# Fitting a nanobody to an aromatic site among acids

How does a binder cover exposed aromatic rings when charged groups lie right beside them? Rings favor burial, while charges are costly to take out of water. That was the problem posed by a largely helical site on the DUF2489 domain-containing protein of Paenibacillus dendritiformis.

Here was the target: MGDNRAGIEETKSILRRMISKDIAIHTGCHLLSGMYHRGAHWVWYDFAEYCSLLQDVPLPPEYLQWNQSALGERLAKLDIYEEPVLKLARQLLAELEEGFDLP

And here was the starting nanobody: QVQLVESGGGLVQPGGSLRLSCAASGFSIEDYAMTWVRQAPGKGPEWIAVILILGRTKRTDSTKGRFTISRDNAKNTLYLQMTSLKPEDTALYYCAKDLGYDPEYGLKYRGPGTQVTVSS

The predicted pose of the binder on its target:
């Protein structure tokens, strides 16, 4: 309720890392799962839906556990979704940095 | 400054069609989710449709697929194509910038609306 300041700052940090490509988009989506759920704006909903499409992409520590052909097919989704997800991440970050521009 | 101005409403017979327009200024509609909402007399606002930043659309089941949201980014204009209109569609229709599932939060950026009246 009133104590989501630390969650918001952590969310911004993860979004910046996604945008700068310090982490891959599915890693960022994983880190953000459970942090965004205040559906005040459609951008949160849109971003979360795109992140859910990446749920079946293994995270880097899991790569050696996968058949390499199957891994390659799953990682191909990152190329398809990178630009859409980053566009949403940039807009989400911009809205979080502006906060509520209340009168 | 953000401004949204709806047009295209009016009196129409049951079964008729209308296209509502929402002209936006002060921001680019392609950068935000854009929403149509209606409010009938004596009722709370009802979300109708949204077009998301990347172009996907969603719409309320209550209109049974009769209404279609679209946008023209070059004209910075949002549209609602309404078909097979019924008397229960009579309402004030307005567009909103980035209106989410919390209608109170999203009401900050809406237009004054355009009246649609479906009557014999």
């Amino acid at each position: 309720m009133g104590d989501n300041r630390a969650g918001i700052e952590e969310t911004k940090s993860i979004l910046r890392r996604m945008i700068s490509k310090d982490i891959a988009i599915h890693t960022g989506c994983h880190l953000l799962s459970g942090m965004y759920h205040r559906g005040a704006h459609w951008v949160w909903y849109d971003f979360a839906e795109y992140c859910s499409l990446l749920q079946d992409v293994p995270l880097p520590p899991e790569y050696l556990q996968w058949n390499q052909s199957a891994l390659g097919e799953r990682l191909a989704k990152l190329d398809i979704y990178e630009e859409p997800v980053l566009k949403l991440a940039r807009q989400l970050l911009a809205e979080l940095e502006e906060g509520f521009d209340l009168p | 400054q953000v401004q949204l101005v709806e047009s295209g409403g009016g009196l129409v017979q049951p079964g008729g069609s209308l296209r509502l327009s929402c002209a936006a200024s002060g921001f680019s509609i392609e950068d935000y989710a854009m929403t149509w909402v209606r409010q009938a007399p004596g009722k709370g606002p009802e979300w109708i449709a949204v077009i998301l930043i990347l172009g996907r659309t969603k719409r309320t089941d209550s209109t049974k697929g009769r209404f279609t949201i679209s946008r023209d980014n070059a004209k910075n204009t949002l549209y609602l194509q309404m078909t097979s209109l019924k008397p229960e569609d009579t309402a004030l229709y307005y567009c909103a910038k980035d209106l989410g599932y919390d209608p109170e939060y999203g009401l900050k950026y809406r237009g004054p609306g355009t009246q649609v009246t479906v009557s014999s």

All structures and outcomes came from computation, and none from experiment. Numbering runs sequentially along each chain, without an antibody scheme. Each variant was made from the best design so far, the reference, and its changes were kept only if it surpassed that design.

## The acidic helix and the histidine beside it

We began with R56K in CDR2, plus D98E and Y105W in CDR3. Binder R56 had formed salt bridges with target D46 and E49, while D98 and Y105 hydrogen-bonded to target H41. The variant was predicted to impair binding. No reliable binding geometry emerged, suggesting that preserving charge and aromatic character was not enough.

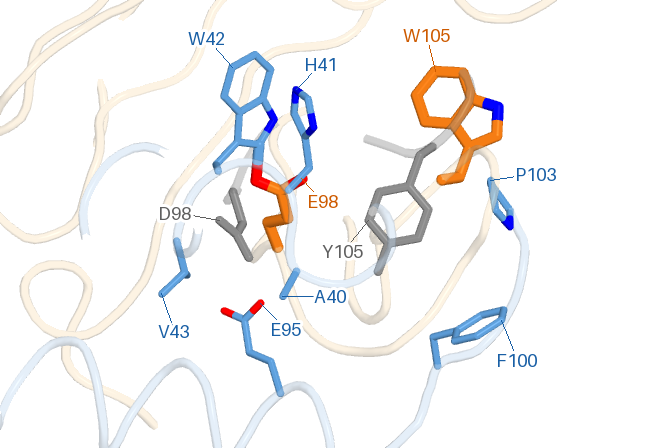
Y105W and D98E near target H41, E95 and F100, with old side chains gray, new ones orange and target residues blue. In every panel, a dashed line is a polar contact in that particular model; the discussion ignores those that don't recur across predictions.

Next came R56L, K58G, D98Y and L99E. Binder R56 and K58 had paired with target E49, D98 with target H41, and the L99 backbone with target W42. This set was predicted to be harmful. The nanobody's placement became uncertain, perhaps because it lost positive charge against an acidic surface.

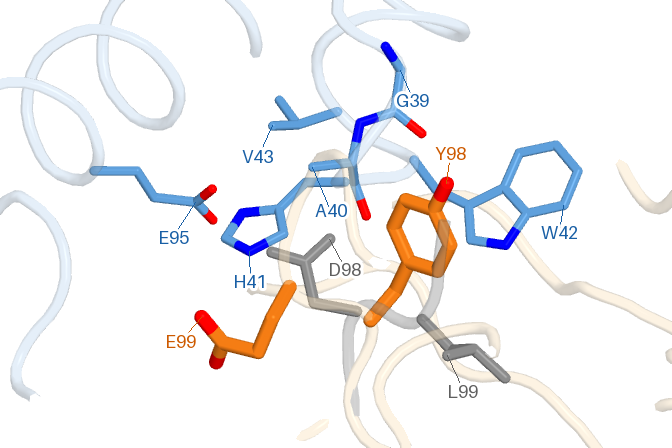
D98Y and L99E, laid onto the reference pose, near target H41, W42 and E95.

The following variant combined L54M, R56T, K58Y and Y101K. Binder L54 had rested against target Y50, P84, K87 and L88, R56 and K58 had supplied the salt bridges, and Y101 had touched target W42 and Y45. The combination was predicted to improve binding and became the reference.

Binder M54 now lay against target E49, Y50 and L53, T56 hydrogen-bonded to target E49, Y58 met target Y45, and K101 touched target W42. Binder D31 also gained a salt bridge to target K87. Packing and a neutral hydrogen bond apparently could replace the original CDR2 ion pairs, though no single change could be credited.

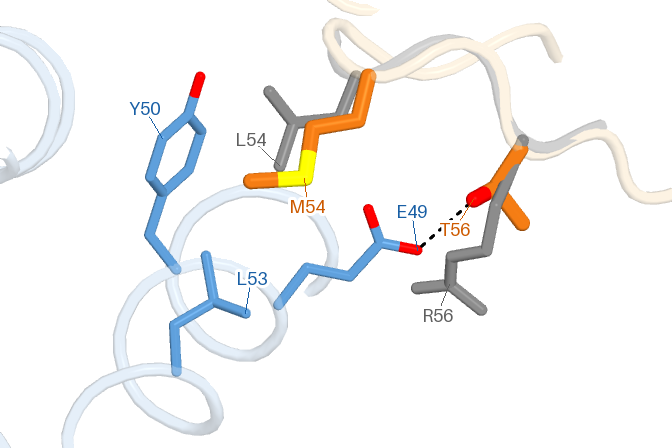
L54M and R56T near target E49, Y50 and L53, with the old binder laid onto the new pose.

## The contacts around the target's tryptophan

D31Y, Y58R and G100A involved all three loops. Binder D31 had paired with target K87, Y58 had leaned on target Y45, and G100 had grazed target A40, H41 and W42. The changes were predicted to be very harmful. No dependable complex formed in the model, plausibly because an ion pair and aromatic packing were removed together.

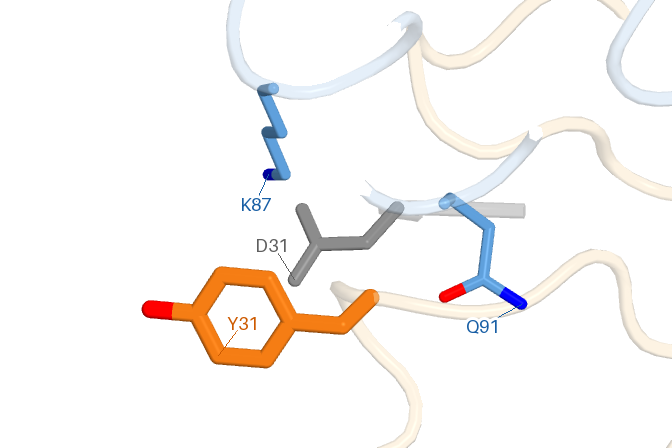
D31Y beside target K87 and Q91.

What about M54L, T56K and K101E? Binder M54 and T56 had both engaged target E49, and K101 had touched target W42. The variant was predicted to impair binding severely. Its orientation was unresolved, although a glutamate at 101 may have been unwelcome on this acidic target.

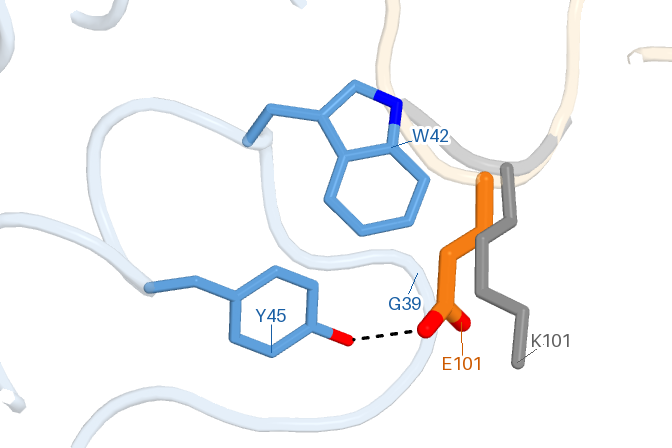
K101E near target G39, W42 and Y45.

Y32F, Y105F and Y109F each removed a hydroxyl. Binder Y32 had contacted target Q91, Y105 had brushed target H41, and Y109 had no lasting partner. This was predicted to be harmful. F32 kept its contact, but F105 had none, and binder D98 lost a hydrogen bond to the target V43 backbone, so the cost may have been partly indirect.

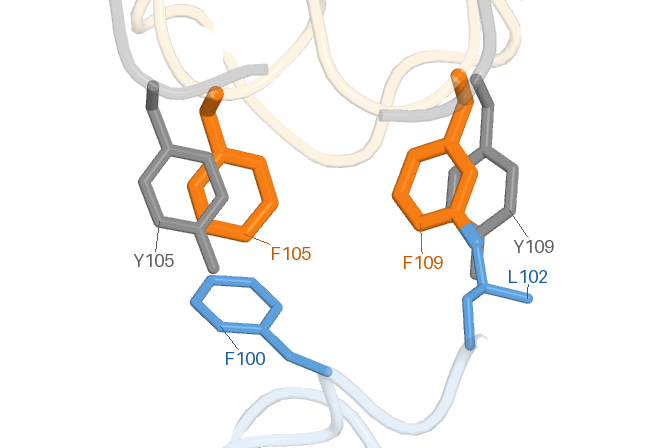
Y105F and Y109F near target F100 and L102, with the old binder laid onto the new pose.

Then came Y32L, L52N, G100M and K101S. Binder L52 had covered target W42, Y45 and D46, Y32 had met target Q91, and G100 and K101 had bordered target W42. Binding was predicted to be greatly impaired. The model offered no trustworthy arrangement, and a polar asparagine facing aromatic rings was one possible cause.

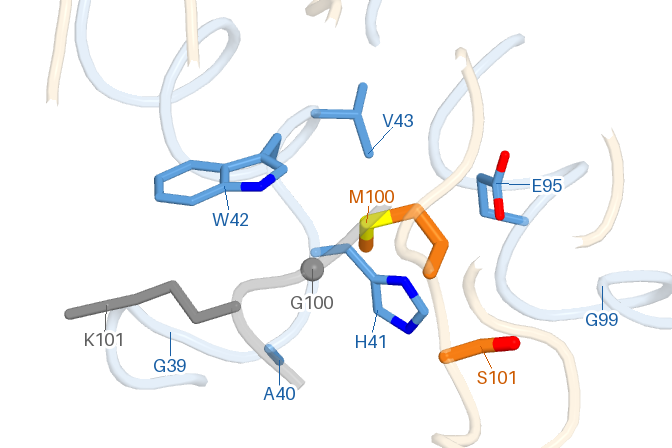
K101S and G100M, laid onto the reference pose, near target A40, H41 and W42.

V50M, I53H and T56H all lay in CDR2, where the old residues had touched target W42, D46 and E49, respectively. The variant was predicted to be harmful. The nanobody docked differently, with M50 against target Q68 and L71 and neither histidine steadily engaged. The larger side chains may not have fitted the original site.

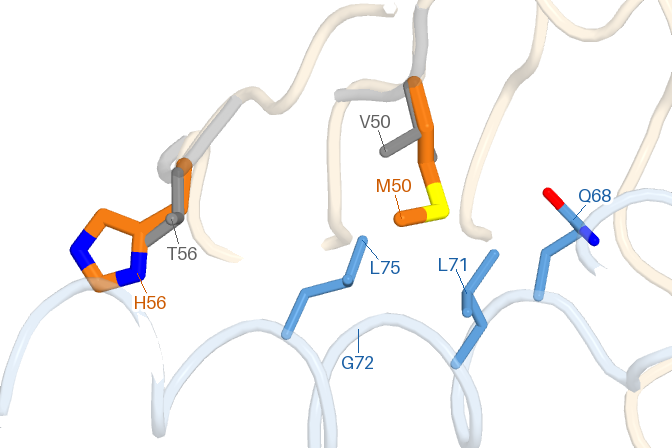
V50M and T56H with target Q68, L71 and L75, the old binder laid onto the new pose.

Another variant carried Y58F, K101P and Y105R. The original residues had met target Y45, W42 and, faintly, H41. These changes were predicted to be highly harmful, and they left the binding mode undefined. Proline restricts the backbone and lacks an amide hydrogen, so it could have distorted CDR3.

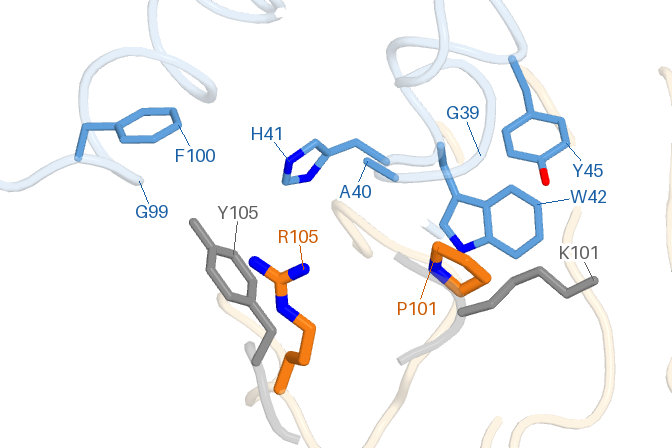
K101P and Y105R near target H41, W42, Y45 and F100.

## CDR3 and the target's loops

Now consider I29F, D98A and G100I. Binder I29 had no regular contact, and G100 only skimmed the target. Binder D98 had hydrogen-bonded to the target V43 backbone while sitting near the like charge of target E95. The set was predicted to be helpful and was carried forward as the reference.

Binder A98 settled against target W42, and I100 against target H41 and F100, while F29 stayed unengaged. Binder L99 reached target E95, and K101 gained a hydrogen bond to the target G39 backbone, although A33 and L52 let go of target W42. Relief of repulsion and added nonpolar packing were plausible reasons, but could not be separated.

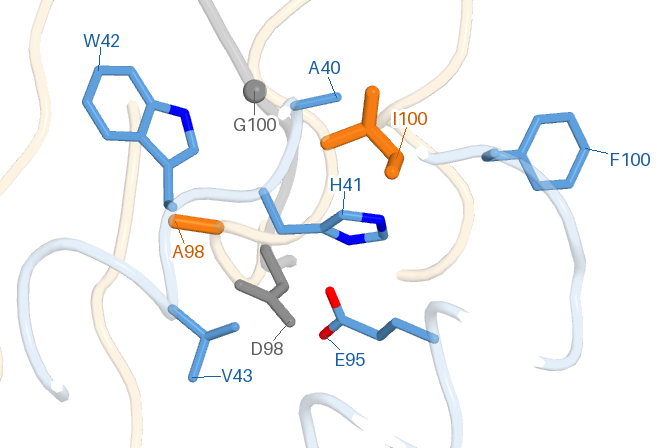
G100I and D98A among target H41, W42, E95 and F100.

D31K, A33E and I100V followed. Binder D31 had bridged to target K87, A33 had just reached target D46, and I100 had contacted target H41 and F100. The variant was predicted to impair binding sharply. V100 kept those partners, but K31 touched target K87 without a salt bridge, and E33 sat close to target D46. Like charges at both places seemed the likeliest explanation.

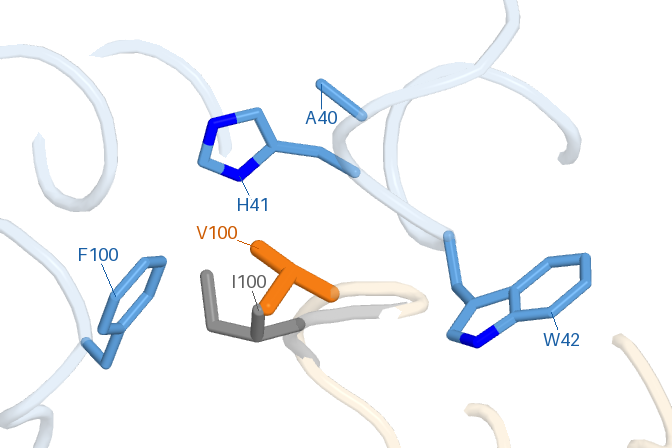
I100V beside target A40, H41, W42 and F100.

With I53N, M54I and L99R, the replaced residues had lain against target D46, the E49 and Y50 pair, and E95, respectively. The result was predicted to be harmful. Yet binder N53 added a hydrogen bond to target Y50, and R99 formed salt bridges with target E95 and E98. Although binder K101 lost touch with target H41, the contacts did not readily explain the outcome.

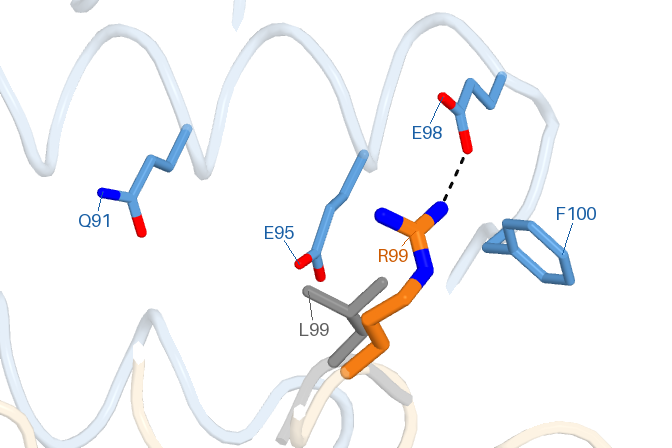
L99R near target Q91, E95, E98 and F100.

## The flanks of the site

D31S, Y32V, L52V and I100N spanned the interface. Binder D31 and Y32 had engaged target K87 and Q91, L52 target Y45 and D46, and I100 target H41 and F100. Together they were predicted to be very harmful. No convincing placement remained, perhaps because smaller or more polar side chains weakened several contacts at once.

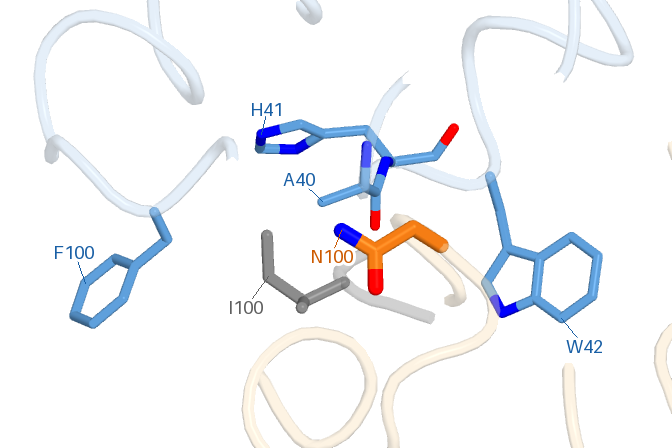
I100N, laid onto the reference pose, near target H41, W42 and F100.

We turned next to D31Y, L99S and K101M. Binder D31 had paired with target K87, L99 had touched target W42 and E95, and K101 had stretched along target A40, H41, W42 and Y45 while bonding to the target G39 backbone. Binding was predicted to be strongly impaired, with no settled geometry. Methionine cannot donate lysine's hydrogen bond, one of several losses that might have mattered.

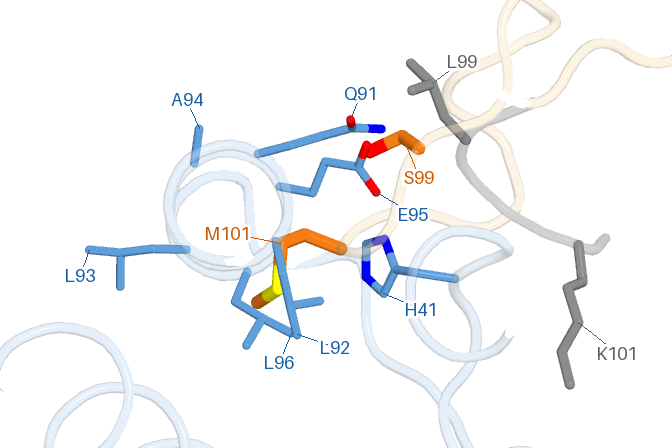
K101M and L99S, laid onto the reference pose, with target H41, Q91 and E95.

In A33G, A98R and L99Y, the old residues had grazed target D46, touched target W42 and leaned on target E95, respectively. This variant was predicted to be severely harmful. The complex could not be modelled with confidence, and bulkier residues may have crowded the tryptophan.

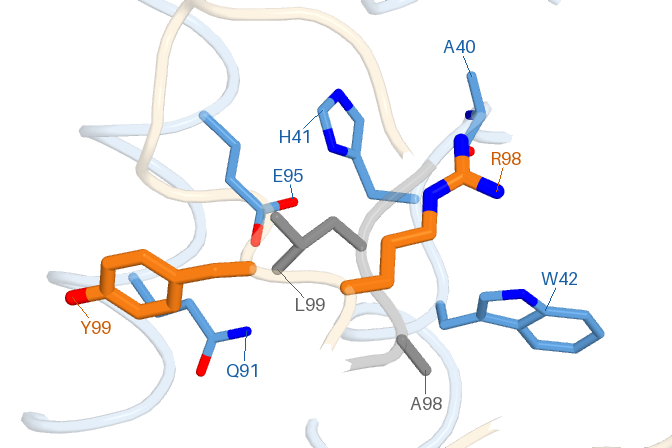
L99Y and A98R, laid onto the reference pose, near target H41, W42 and E95.

Y32F, T56A and Y58F stripped hydroxyls from residues that had contacted target Q91, E49 and Y45, respectively. The changes were predicted to impair binding greatly. Both rings stayed engaged, with F58 also reaching target W42, but A56 lost the hydrogen bond to target E49. That loss was a likely contributor, though it was not tested alone.

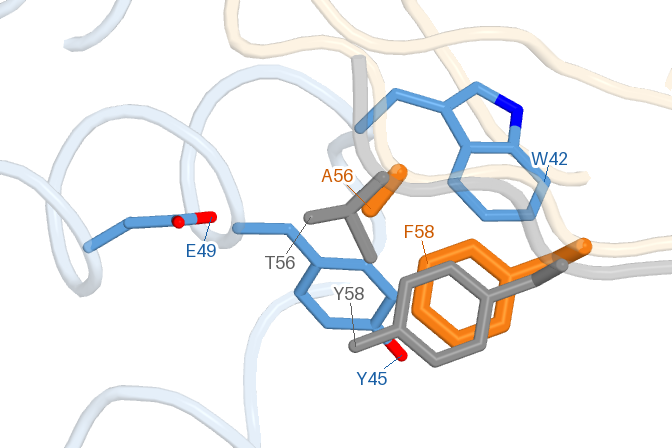
Y58F and T56A near target W42, Y45 and E49.

E104A, Y105R and G106L altered a stretch of CDR3 in which only Y105 had a steady partner, target F100. The variant was predicted to improve binding and became the reference. Binder R105 still rested on target F100, A104 and L106 made no lasting contact, and binder D31 gained packing with target K87 and a backbone hydrogen bond to target Q91. The local contacts explained little, but a more positive loop may have suited the acidic target.

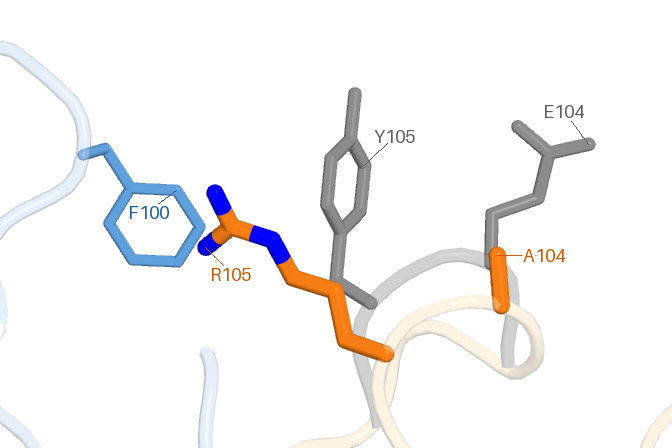
Y105R and E104A with target F100.

## The interface as a whole

That variant was the best overall, predicted to bind far better than the start, with a confidently modelled interface.

Its sequence was: QVQLVESGGGLVQPGGSLRLSCAASGFSFEDYAMTWVRQAPGKGPEWIAVILIMGTTYRTDSTKGRFTISRDNAKNTLYLQMTSLKPEDTALYYCAKALIKDPARLLKYRGPGTQVTVSS

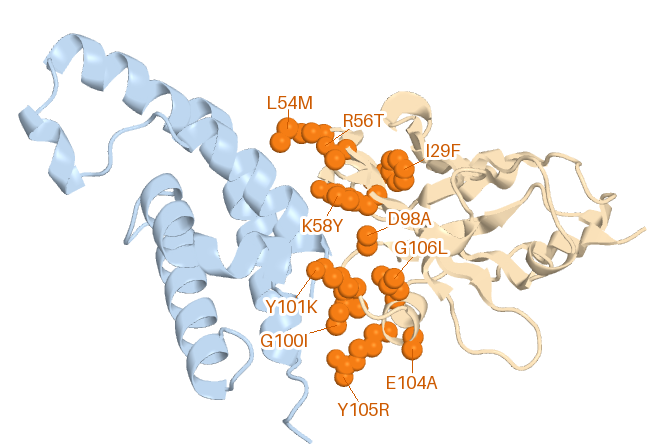
The final complex, with the target pale blue, the binder pale orange and side chains that differ from the start as orange spheres.

So what did this target want? The predictions favored nonpolar cover for target W42 from binder W47, V50 and a small A98, with L52 and Y58 against target Y45 and M54 against target Y50 and L53. In CDR3, they favored a hydrophobic I100 beside target H41, backbone hydrogen bonds from L99 and K101, and a lysine side chain at 101 that could both pack and donate hydrogen bonds. On the flanks, they favored an acidic D31 opposite target K87 and a small hydroxyl-bearing T56 opposite target E49.

Because changes came in groups, these preferences remained inferences. The predictions argued against like charges facing target K87 or D46, bulk at binder position 98, and trimming the side chains that covered the rings. Extra salt bridges were no guarantee of better predicted binding.